Recognition of a thioesterase surface by an antibody Fv

An arginine projects from a loop of the target, a thioesterase, setting a positive charge beside strands rich in aspartate and glutamate. This surface faces an antibody Fv made of a heavy variable domain (VH) and a light one (VL). Every structure and every effect on binding described here is computed, and none is measured.

Target sequence: MDIDVRFRDIDALGHVNNAVYATYIEQARTRYFREVLDIDISQSSNVLASISIDFRRPVELSDDRVTVTVDLAELGRSSVTMAHEVRVGDAVVAEAEATIVSLDPDTGKPTPIPEDHRAAMESYHDV

Starting design: VH: QVQLQESGPGLVKPSETLSLTCTVSGFFGNYHRDHWVRQAPGKGLEWLGVIQRKKPATYNTPFTSRLTISVDTSKNQFSLKLSSVTAADTAVYYCARRYHFTLAHWGQGTLVTVSS VL: EIVLTQSPDFQSVTPKEKVTITCRASQSVGNYLHWYQQKPDQSPKLLIKHASTLQSGIPSRFSGSGSGTDFTLTINSLEAEDAATYYCQQDNDYPYTFGQGTKLEIK

Modelled complex:
Amino acid sequence: MDIDVRFRDIDALGHVNNAVYATYIEQARTRYFREVLDIDISQSSNVLASISIDFRRPVELSDDRVTVTVDLAELGRSSVTMAHEVRVGDAVVAEAEATIVSLDPDTGKPTPIPEDHRAAMESYHDV
Amino acid sequence: QVQLQESGPGLVKPSETLSLTCTVSGFFGNYHRDHWVRQAPGKGLEWLGVIQRKKPATYNTPFTSRLTISVDTSKNQFSLKLSSVTAADTAVYYCARRYHFTLAHWGQGTLVTVSS
Amino acid sequence: EIVLTQSPDFQSVTPKEKVTITCRASQSVGNYLHWYQQKPDQSPKLLIKHASTLQSGIPSRFSGSGSGTDFTLTINSLEAEDAATYYCQQDNDYPYTFGQGTKLEIK
Repeated sequence: MDIDVRFRDIDALGHVNNAVYATYIEQARTRYFREVLDIDISQSSNVLASISIDFRRPVELSDDRVTVTVDLAELGRSSVTMAHEVRVGDAVVAEAEATIVSLDPDTGKPTPIPEDHRAAMESYHDV
Repeated sequence: QVQLQESGPGLVKPSETLSLTCTVSGFFGNYHRDHWVRQAPGKGLEWLGVIQRKKPATYNTPFTSRLTISVDTSKNQFSLKLSSVTAADTAVYYCARRYHFTLAHWGQGTLVTVSS
Repeated sequence: EIVLTQSPDFQSVTPKEKVTITCRASQSVGNYLHWYQQKPDQSPKLLIKHASTLQSGIPSRFSGSGSGTDFTLTINSLEAEDAATYYCQQDNDYPYTFGQGTKLEIK
């Protein structure tokens, strides 16, 4: 998924602010939910429980755009851990893992991932 | 939780091929990077190589001519073949999985002895 | 490739004392330096990742510091169960490399 680097993303040192990488990953996750799971994230009972980002190389405005990949690191009963690479061309500039938990909208507690969503993720990733 | 288990013959004759399999009991996706590490008796840890589904393996330099690492996704397995073995290849062989950016998951190890 | 040299090779230590183990890299590895504990007949166990981040489930008496080429593992109040061999490992570049190990014994 291609994402444009914007002037507002750049800090005083001329690099994409570290916090902005999380917004690139969120954009990729939102698109994944819509396209793979047929979910509008604004209507879903899913929460980001954790995110870890390993920053490998600074990104600058001249890099123009980044590509964010989406893969599965873990597929549990009530949670999915997604893995991401943030790339400039073929170079990996950051890696991430994000854990999303399916919640019951009435109780706010973890609930099993719906069977159709699990099947869609498994089919999409050939797993 | 993911679990890794090494299996294969414990005794291999000199000049033959050492062949091991690591079976993964948890999720086996395209993201995972799976490694082989060995430890000669009384010695330190030596990294052998890594594989990821649908990508070529990367090998430690001394082993590039003798070592093959492969993956069989239908069986949730990855394997090691080391040709032309000598007594110097006697070691405990570990499989390990990269998790949260480090080698956090390890199999129990299997001793392979190279002897006549 | 990157050579990791640990010091000391062996140390005999009294319980409750502070233990310091060093790891020196032949070239900079940034913070891509990790520490493992290995007890006899067991697999290596991750203790510290990225120089200083304590792995989940590891006691707080373990800590790590350093960056670039010089790294330290510290055990602030040694317990009997800490008798093991300790390894540093880098993953800044392939091939991954390990230090030669430091064996700790309890007096």

Residues are numbered sequentially along each chain, without an antibody numbering scheme. Binder residues carry VH or VL, and residues without a prefix, such as that loop arginine, R56, belong to the target. Each trial modifies the working design, the best so far, and is judged against it.

The first trial is VH F27→H, and the predicted affinity declines steeply. The phenylalanine, in the first heavy-chain binding loop, lies against L72, A73, E74, L75 and V127. With histidine, the Fv cannot be placed reliably on the target. A smaller, more polar ring is probably a poor cover for this largely nonpolar patch, and the starting design stays.

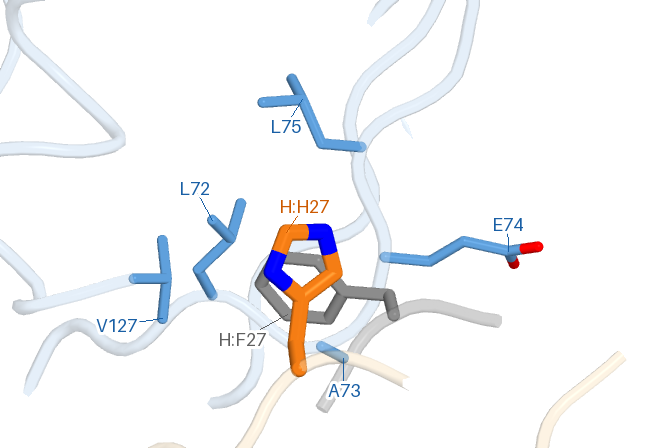
VH F27→H beside L72, A73, E74, L75 and V127, with the old side chain in gray, the new one in orange and target residues in blue. These views use one predicted model apiece and draw its polar contacts as dashes; only those that persist from model to model count as bonds in the text.

With the swap VL Y32→R, the Fv is predicted to bind more strongly. The tyrosine, in the first light-chain loop, only grazes D54, F55 and R56. Arginine forms a salt bridge with D54, which apparently outweighs the cost of approaching the positive R56. The swap enters the working design.

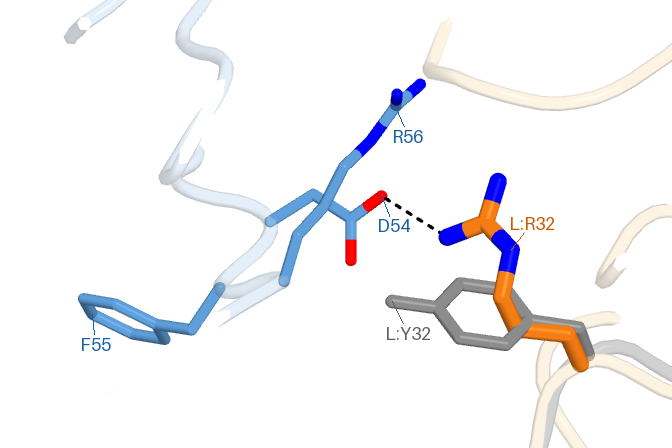
VL Y32→R with D54, F55 and R56.

For VH H32→N, the computed verdict is better binding. The histidine, in the first heavy-chain loop, rests on A73 and hydrogen-bonds to its backbone, whereas asparagine hardly reaches it. These contacts do not explain the gain. The asparagine is carried forward.

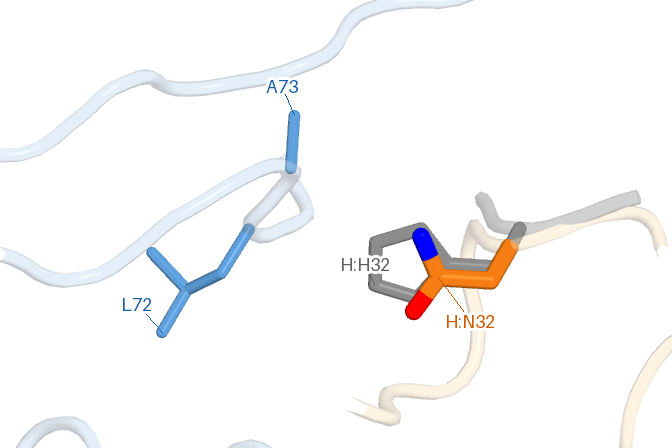
VH H32→N near L72 and A73.

The VH F27→L + VH G29→E + VH R98→E variant is modelled as a far worse binder than the working design. It has no dependable pose, so only the old contacts offer clues. The swaps remove the ring from the L72 to L75 patch, put an acid where glycine brushes V127, and reverse a charge in the third heavy-chain loop that pairs with E95, albeit close to R56. Any of these could do harm, and none is kept.

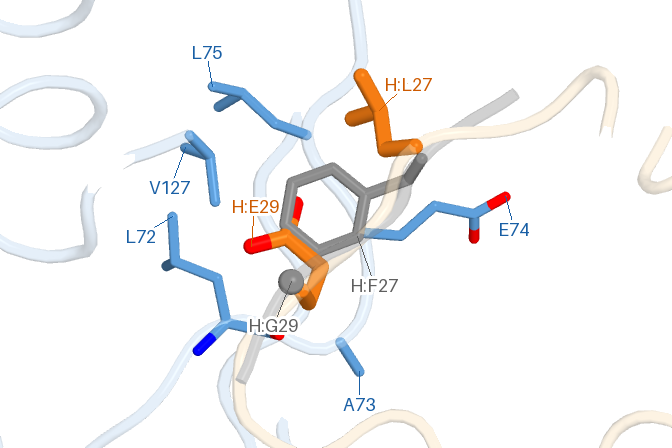
VH F27→L + VH G29→E laid onto the earlier design's pose, with L72 to L75 and V127.

For VL G30→R, we expect binding on par with the working design's. The glycine, in the first light-chain loop, has no lasting contact with the target. Arginine hydrogen-bonds to the backbone of F55 but also brings its charge near R56, and the two effects may cancel. The working design keeps glycine.

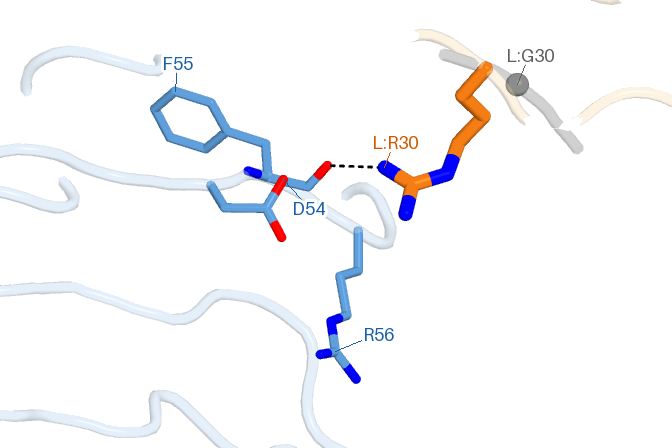
VL G30→R alongside D54, F55 and R56.

With VH Y31→A, the predicted affinity declines. This tyrosine in the first heavy-chain loop covers D71, A73 and A83 and hydrogen-bonds to E97. Alanine keeps the A73 contact and forms a backbone hydrogen bond with L72. Nearby, VH N30 trades its bond to H125 for contacts with D71, and the VH H100 backbone bonds to E97. These adjustments seem not to repay the loss of the ring and its hydroxyl, so tyrosine stays.

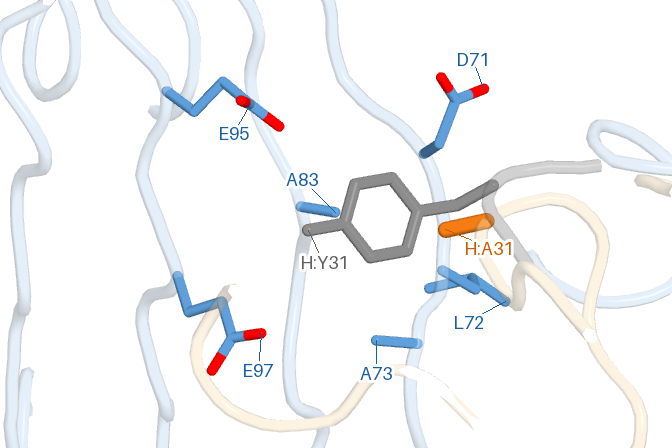
VH Y31→A among D71, L72, A73, A83 and E97.

Given the swap VL R32→L, the Fv is expected to bind less strongly. The salt bridge to D54 disappears, and leucine only skims D54 and R56. New contacts from VH K54 to D126 and from the VL D91 backbone to R56 do not make up the difference. The position probably needs a polar group that can engage D54, and leucine is set aside.

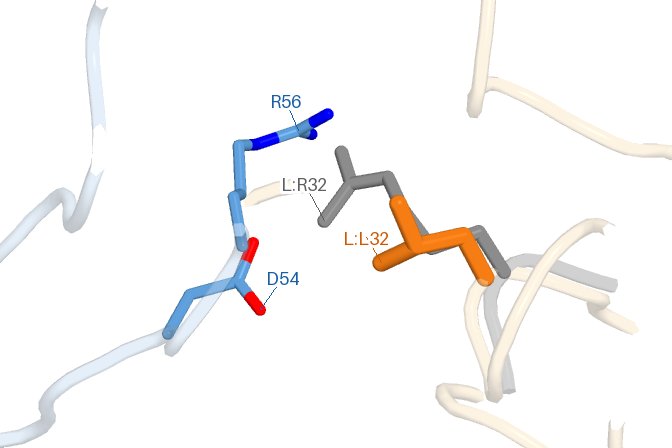
VL R32→L next to D54 and R56.

For VH Y31→R, the prediction is far worse binding. No trustworthy pose emerges to replace the tyrosine's contacts with D71, A73, A83 and E97. Acidic neighbors might seem to invite arginine, but this result and the alanine one suggest that a flat ring over the two target alanines matters more than charge. The working design is unchanged.

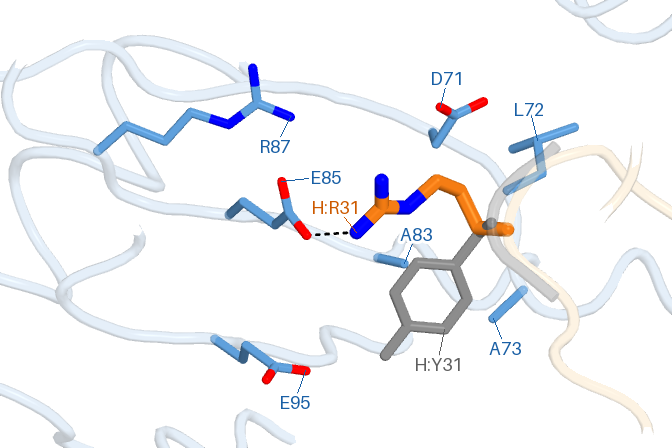
VH Y31→R with D71, A73, A83, E85, R87 and E95.

The VH F27→H + VH F101→W + VL H50→K variant is computed to be a far worse binder than the working design. Its placement is too uncertain to read. VH F101, in the third heavy-chain loop, ordinarily sits on S52, D54, E95, A96 and E97, while VL H50, in the second light-chain loop, just reaches D54. Histidine at VH 27 is very damaging alone in the first trial, so little can be inferred about the other two swaps. All three are dropped.

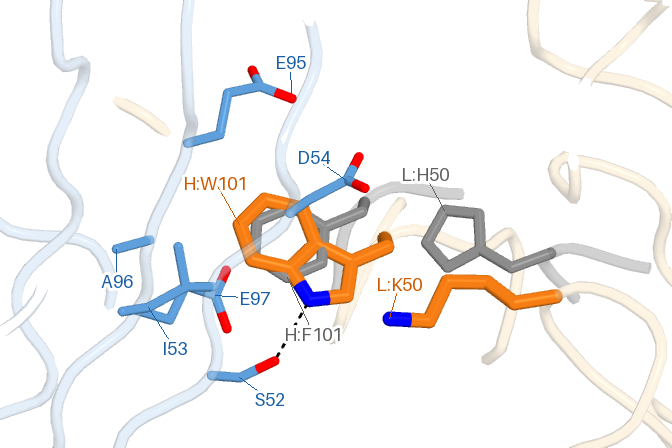
VH F101→W + VL H50→K with S52 to D54 and E95 to E97.

For VH F27→M, we expect weaker binding than the working design's. Methionine still meets L72, A73, E74 and V127 but misses L75. Elsewhere, VH N30 loses its bond to the H125 backbone and VH R53 settles against D126. A flexible nonpolar chain appears to be only a partial substitute for the broad, rigid phenyl ring, which is retained.

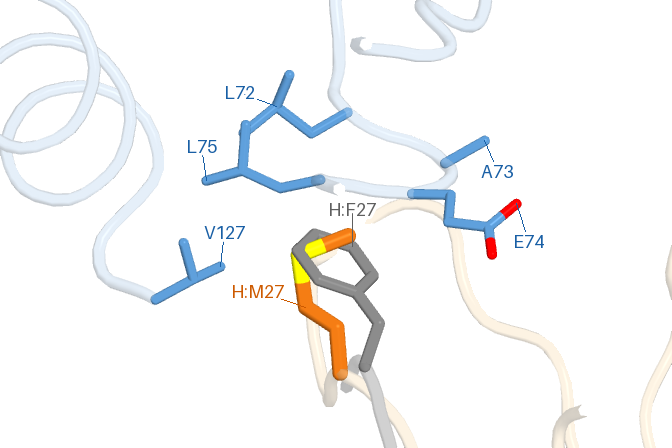
VH F27→M against L72 to L75 and V127.

With VH Y99→R + VL G30→R + VL R32→Y, the predicted affinity improves. In the third heavy-chain loop, a tyrosine that scarcely meets E74 gives way to an arginine forming salt bridges with both E74 and E97. VL R30 bonds to the backbone of R56, though near its charge. The restored VL Y32 now lies against D54 and hydrogen-bonds to it and to the F55 backbone.

The neighbors adjust too: VH Y31 moves its hydrogen bond from E97 to E95, VH F101 leaves E97, and the VH H100 backbone bonds to it. The double salt bridge is an attractive explanation, but this trial alone cannot divide the credit. All three swaps join the working design.

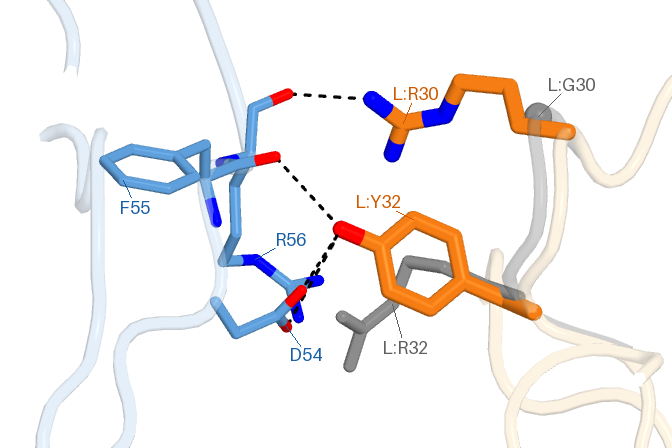
VL R32→Y + VL G30→R beside D54, F55 and R56.

With VH H100→R, the Fv is predicted to bind about as strongly as before. Histidine bonds to E97 through both backbone and side chain. Arginine keeps only the backbone bond, while VH Y31 switches from E95 back to E97. The side-chain bond thus looks replaceable, and the extra charge finds no salt bridge. Histidine remains.

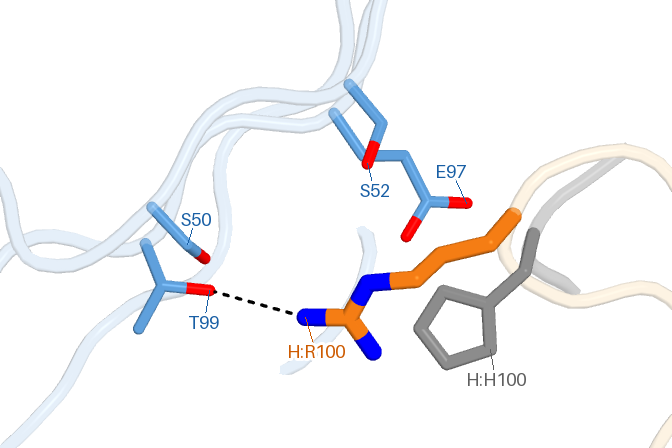
VH H100→R near target residues S50, S52, E97 and T99.

For VH F27→Y + VH Y31→R + VH R99→G, the computed verdict is far worse binding. The variant settles into no credible pose. It adds a hydroxyl at the nonpolar patch, takes the ring off D71, A73 and A83, and removes the side chain bridging E74 and E97. Arginine at VH 31 is already very harmful alone, so tyrosine at VH 27 cannot be judged separately. None of the swaps is adopted.

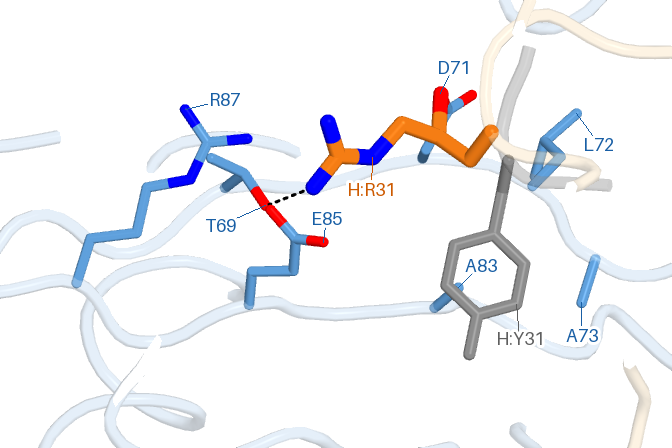
VH Y31→R with D71, L72, A73, A83, E85 and R87.

The VH R99→Y variant is modelled as a worse binder than the working design. Tyrosine offers a hydrogen bond to E74 in place of salt bridges to E74 and E97. VH Y31 returns from E95 to E97, and VH F101 regains its contact with E97. Because the light chain is untouched, this reversal isolates a contribution from VH R99, most likely the pairing of its charge with two carboxylates. The arginine stays.

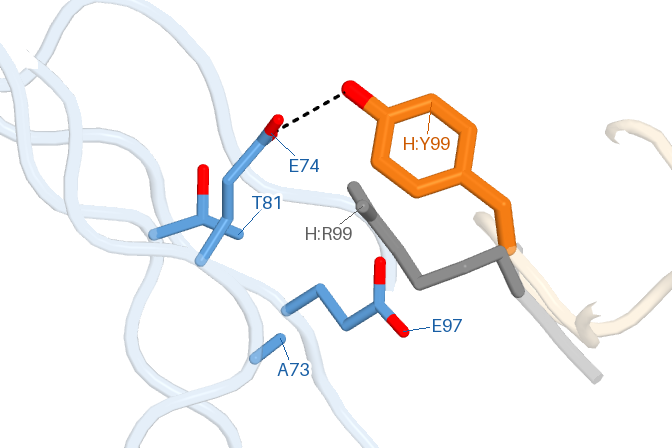
VH R99→Y among A73, E74, T81 and E97.

For VH F101→L, we expect much weaker binding than the working design's. Phenylalanine spans two strands, touching S52, I53 and D54 on one and E95 and A96 on the other. Leucine reaches only the first. The bond from VH Y31 to E95 is lost, as are the hydrogen bond from VH R53 and the salt bridge from VH K54 to D126. New contacts, including a salt bridge from VH R98 to D54, fail to compensate. The ring may help seat the whole Fv, and it is kept.

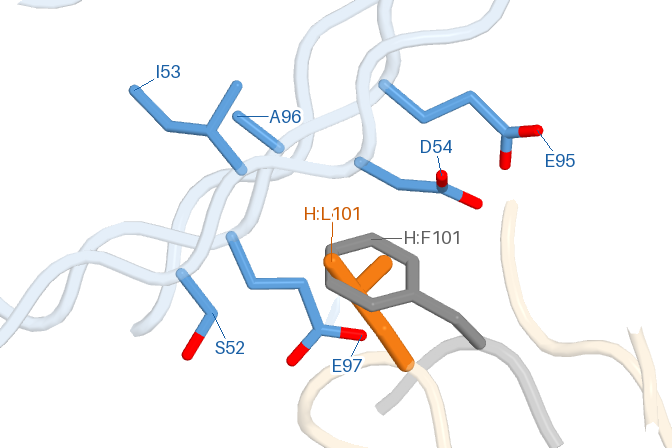
VH F101→L with S52, I53, D54, E95, A96 and E97.

With VH R99→H + VH H100→L + VL Y32→H, the predicted affinity declines. Histidine at VH 99 makes no persistent contact, forfeiting both salt bridges. Leucine at VH 100 leans on E97 without the former hydrogen bonds. Histidine at VL 32 still bonds to D54 but loses the tyrosine's packing and its bond to F55. The lost bridges probably contribute, although the swaps are not separated here, and all are discarded.

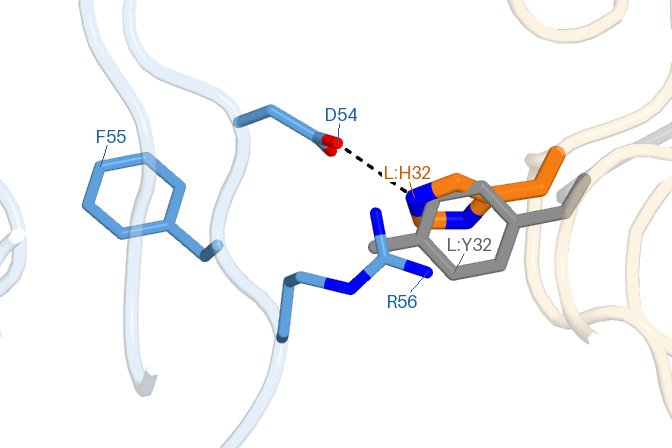
VL Y32→H beside D54, F55 and R56.

The best design overall is the one reached in the eleventh trial. It differs from the start by VH H32→N + VH Y99→R + VL G30→R, with VL 32 back at tyrosine. It is predicted to bind far better than the starting design, and its modelled interface is moderately confident.

Final design: VH: QVQLQESGPGLVKPSETLSLTCTVSGFFGNYNRDHWVRQAPGKGLEWLGVIQRKKPATYNTPFTSRLTISVDTSKNQFSLKLSSVTAADTAVYYCARRRHFTLAHWGQGTLVTVSS VL: EIVLTQSPDFQSVTPKEKVTITCRASQSVRNYLHWYQQKPDQSPKLLIKHASTLQSGIPSRFSGSGSGTDFTLTINSLEAEDAATYYCQQDNDYPYTFGQGTKLEIK

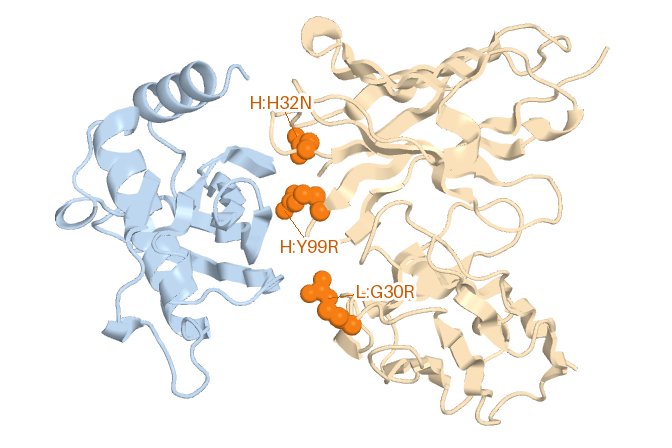
The whole final complex, with the target in pale blue, the binder in pale orange and side chains that differ from the start as orange spheres.

On this target, the predictions favor aromatic anchors surrounded by well-placed positive charges. The anchors are VH F27 on L72 to L75 and V127, VH Y31 over D71, A73 and A83, and VH F101 across the strands bearing D54 and E95. Among the charges, arginine at VH 99, between E74 and E97, has direct support. VH R33 and VH R98 also pair with E95, and VH R53 and VH K54 with D126, though none of these is tested alone. VL 32 does best with a partner for D54, either arginine or, alongside VL R30 and VH R99, tyrosine. Asparagine is preferred to histidine at VH 32 for reasons the contacts leave open.

The predictions disfavor replacing the anchor rings with smaller, flexible or charged side chains, placing leucine at VL 32, and giving up the arginine at VH 99. Added positive charge that finds no salt bridge, as in the single swaps at VL 30 and VH 100, brings no predicted gain.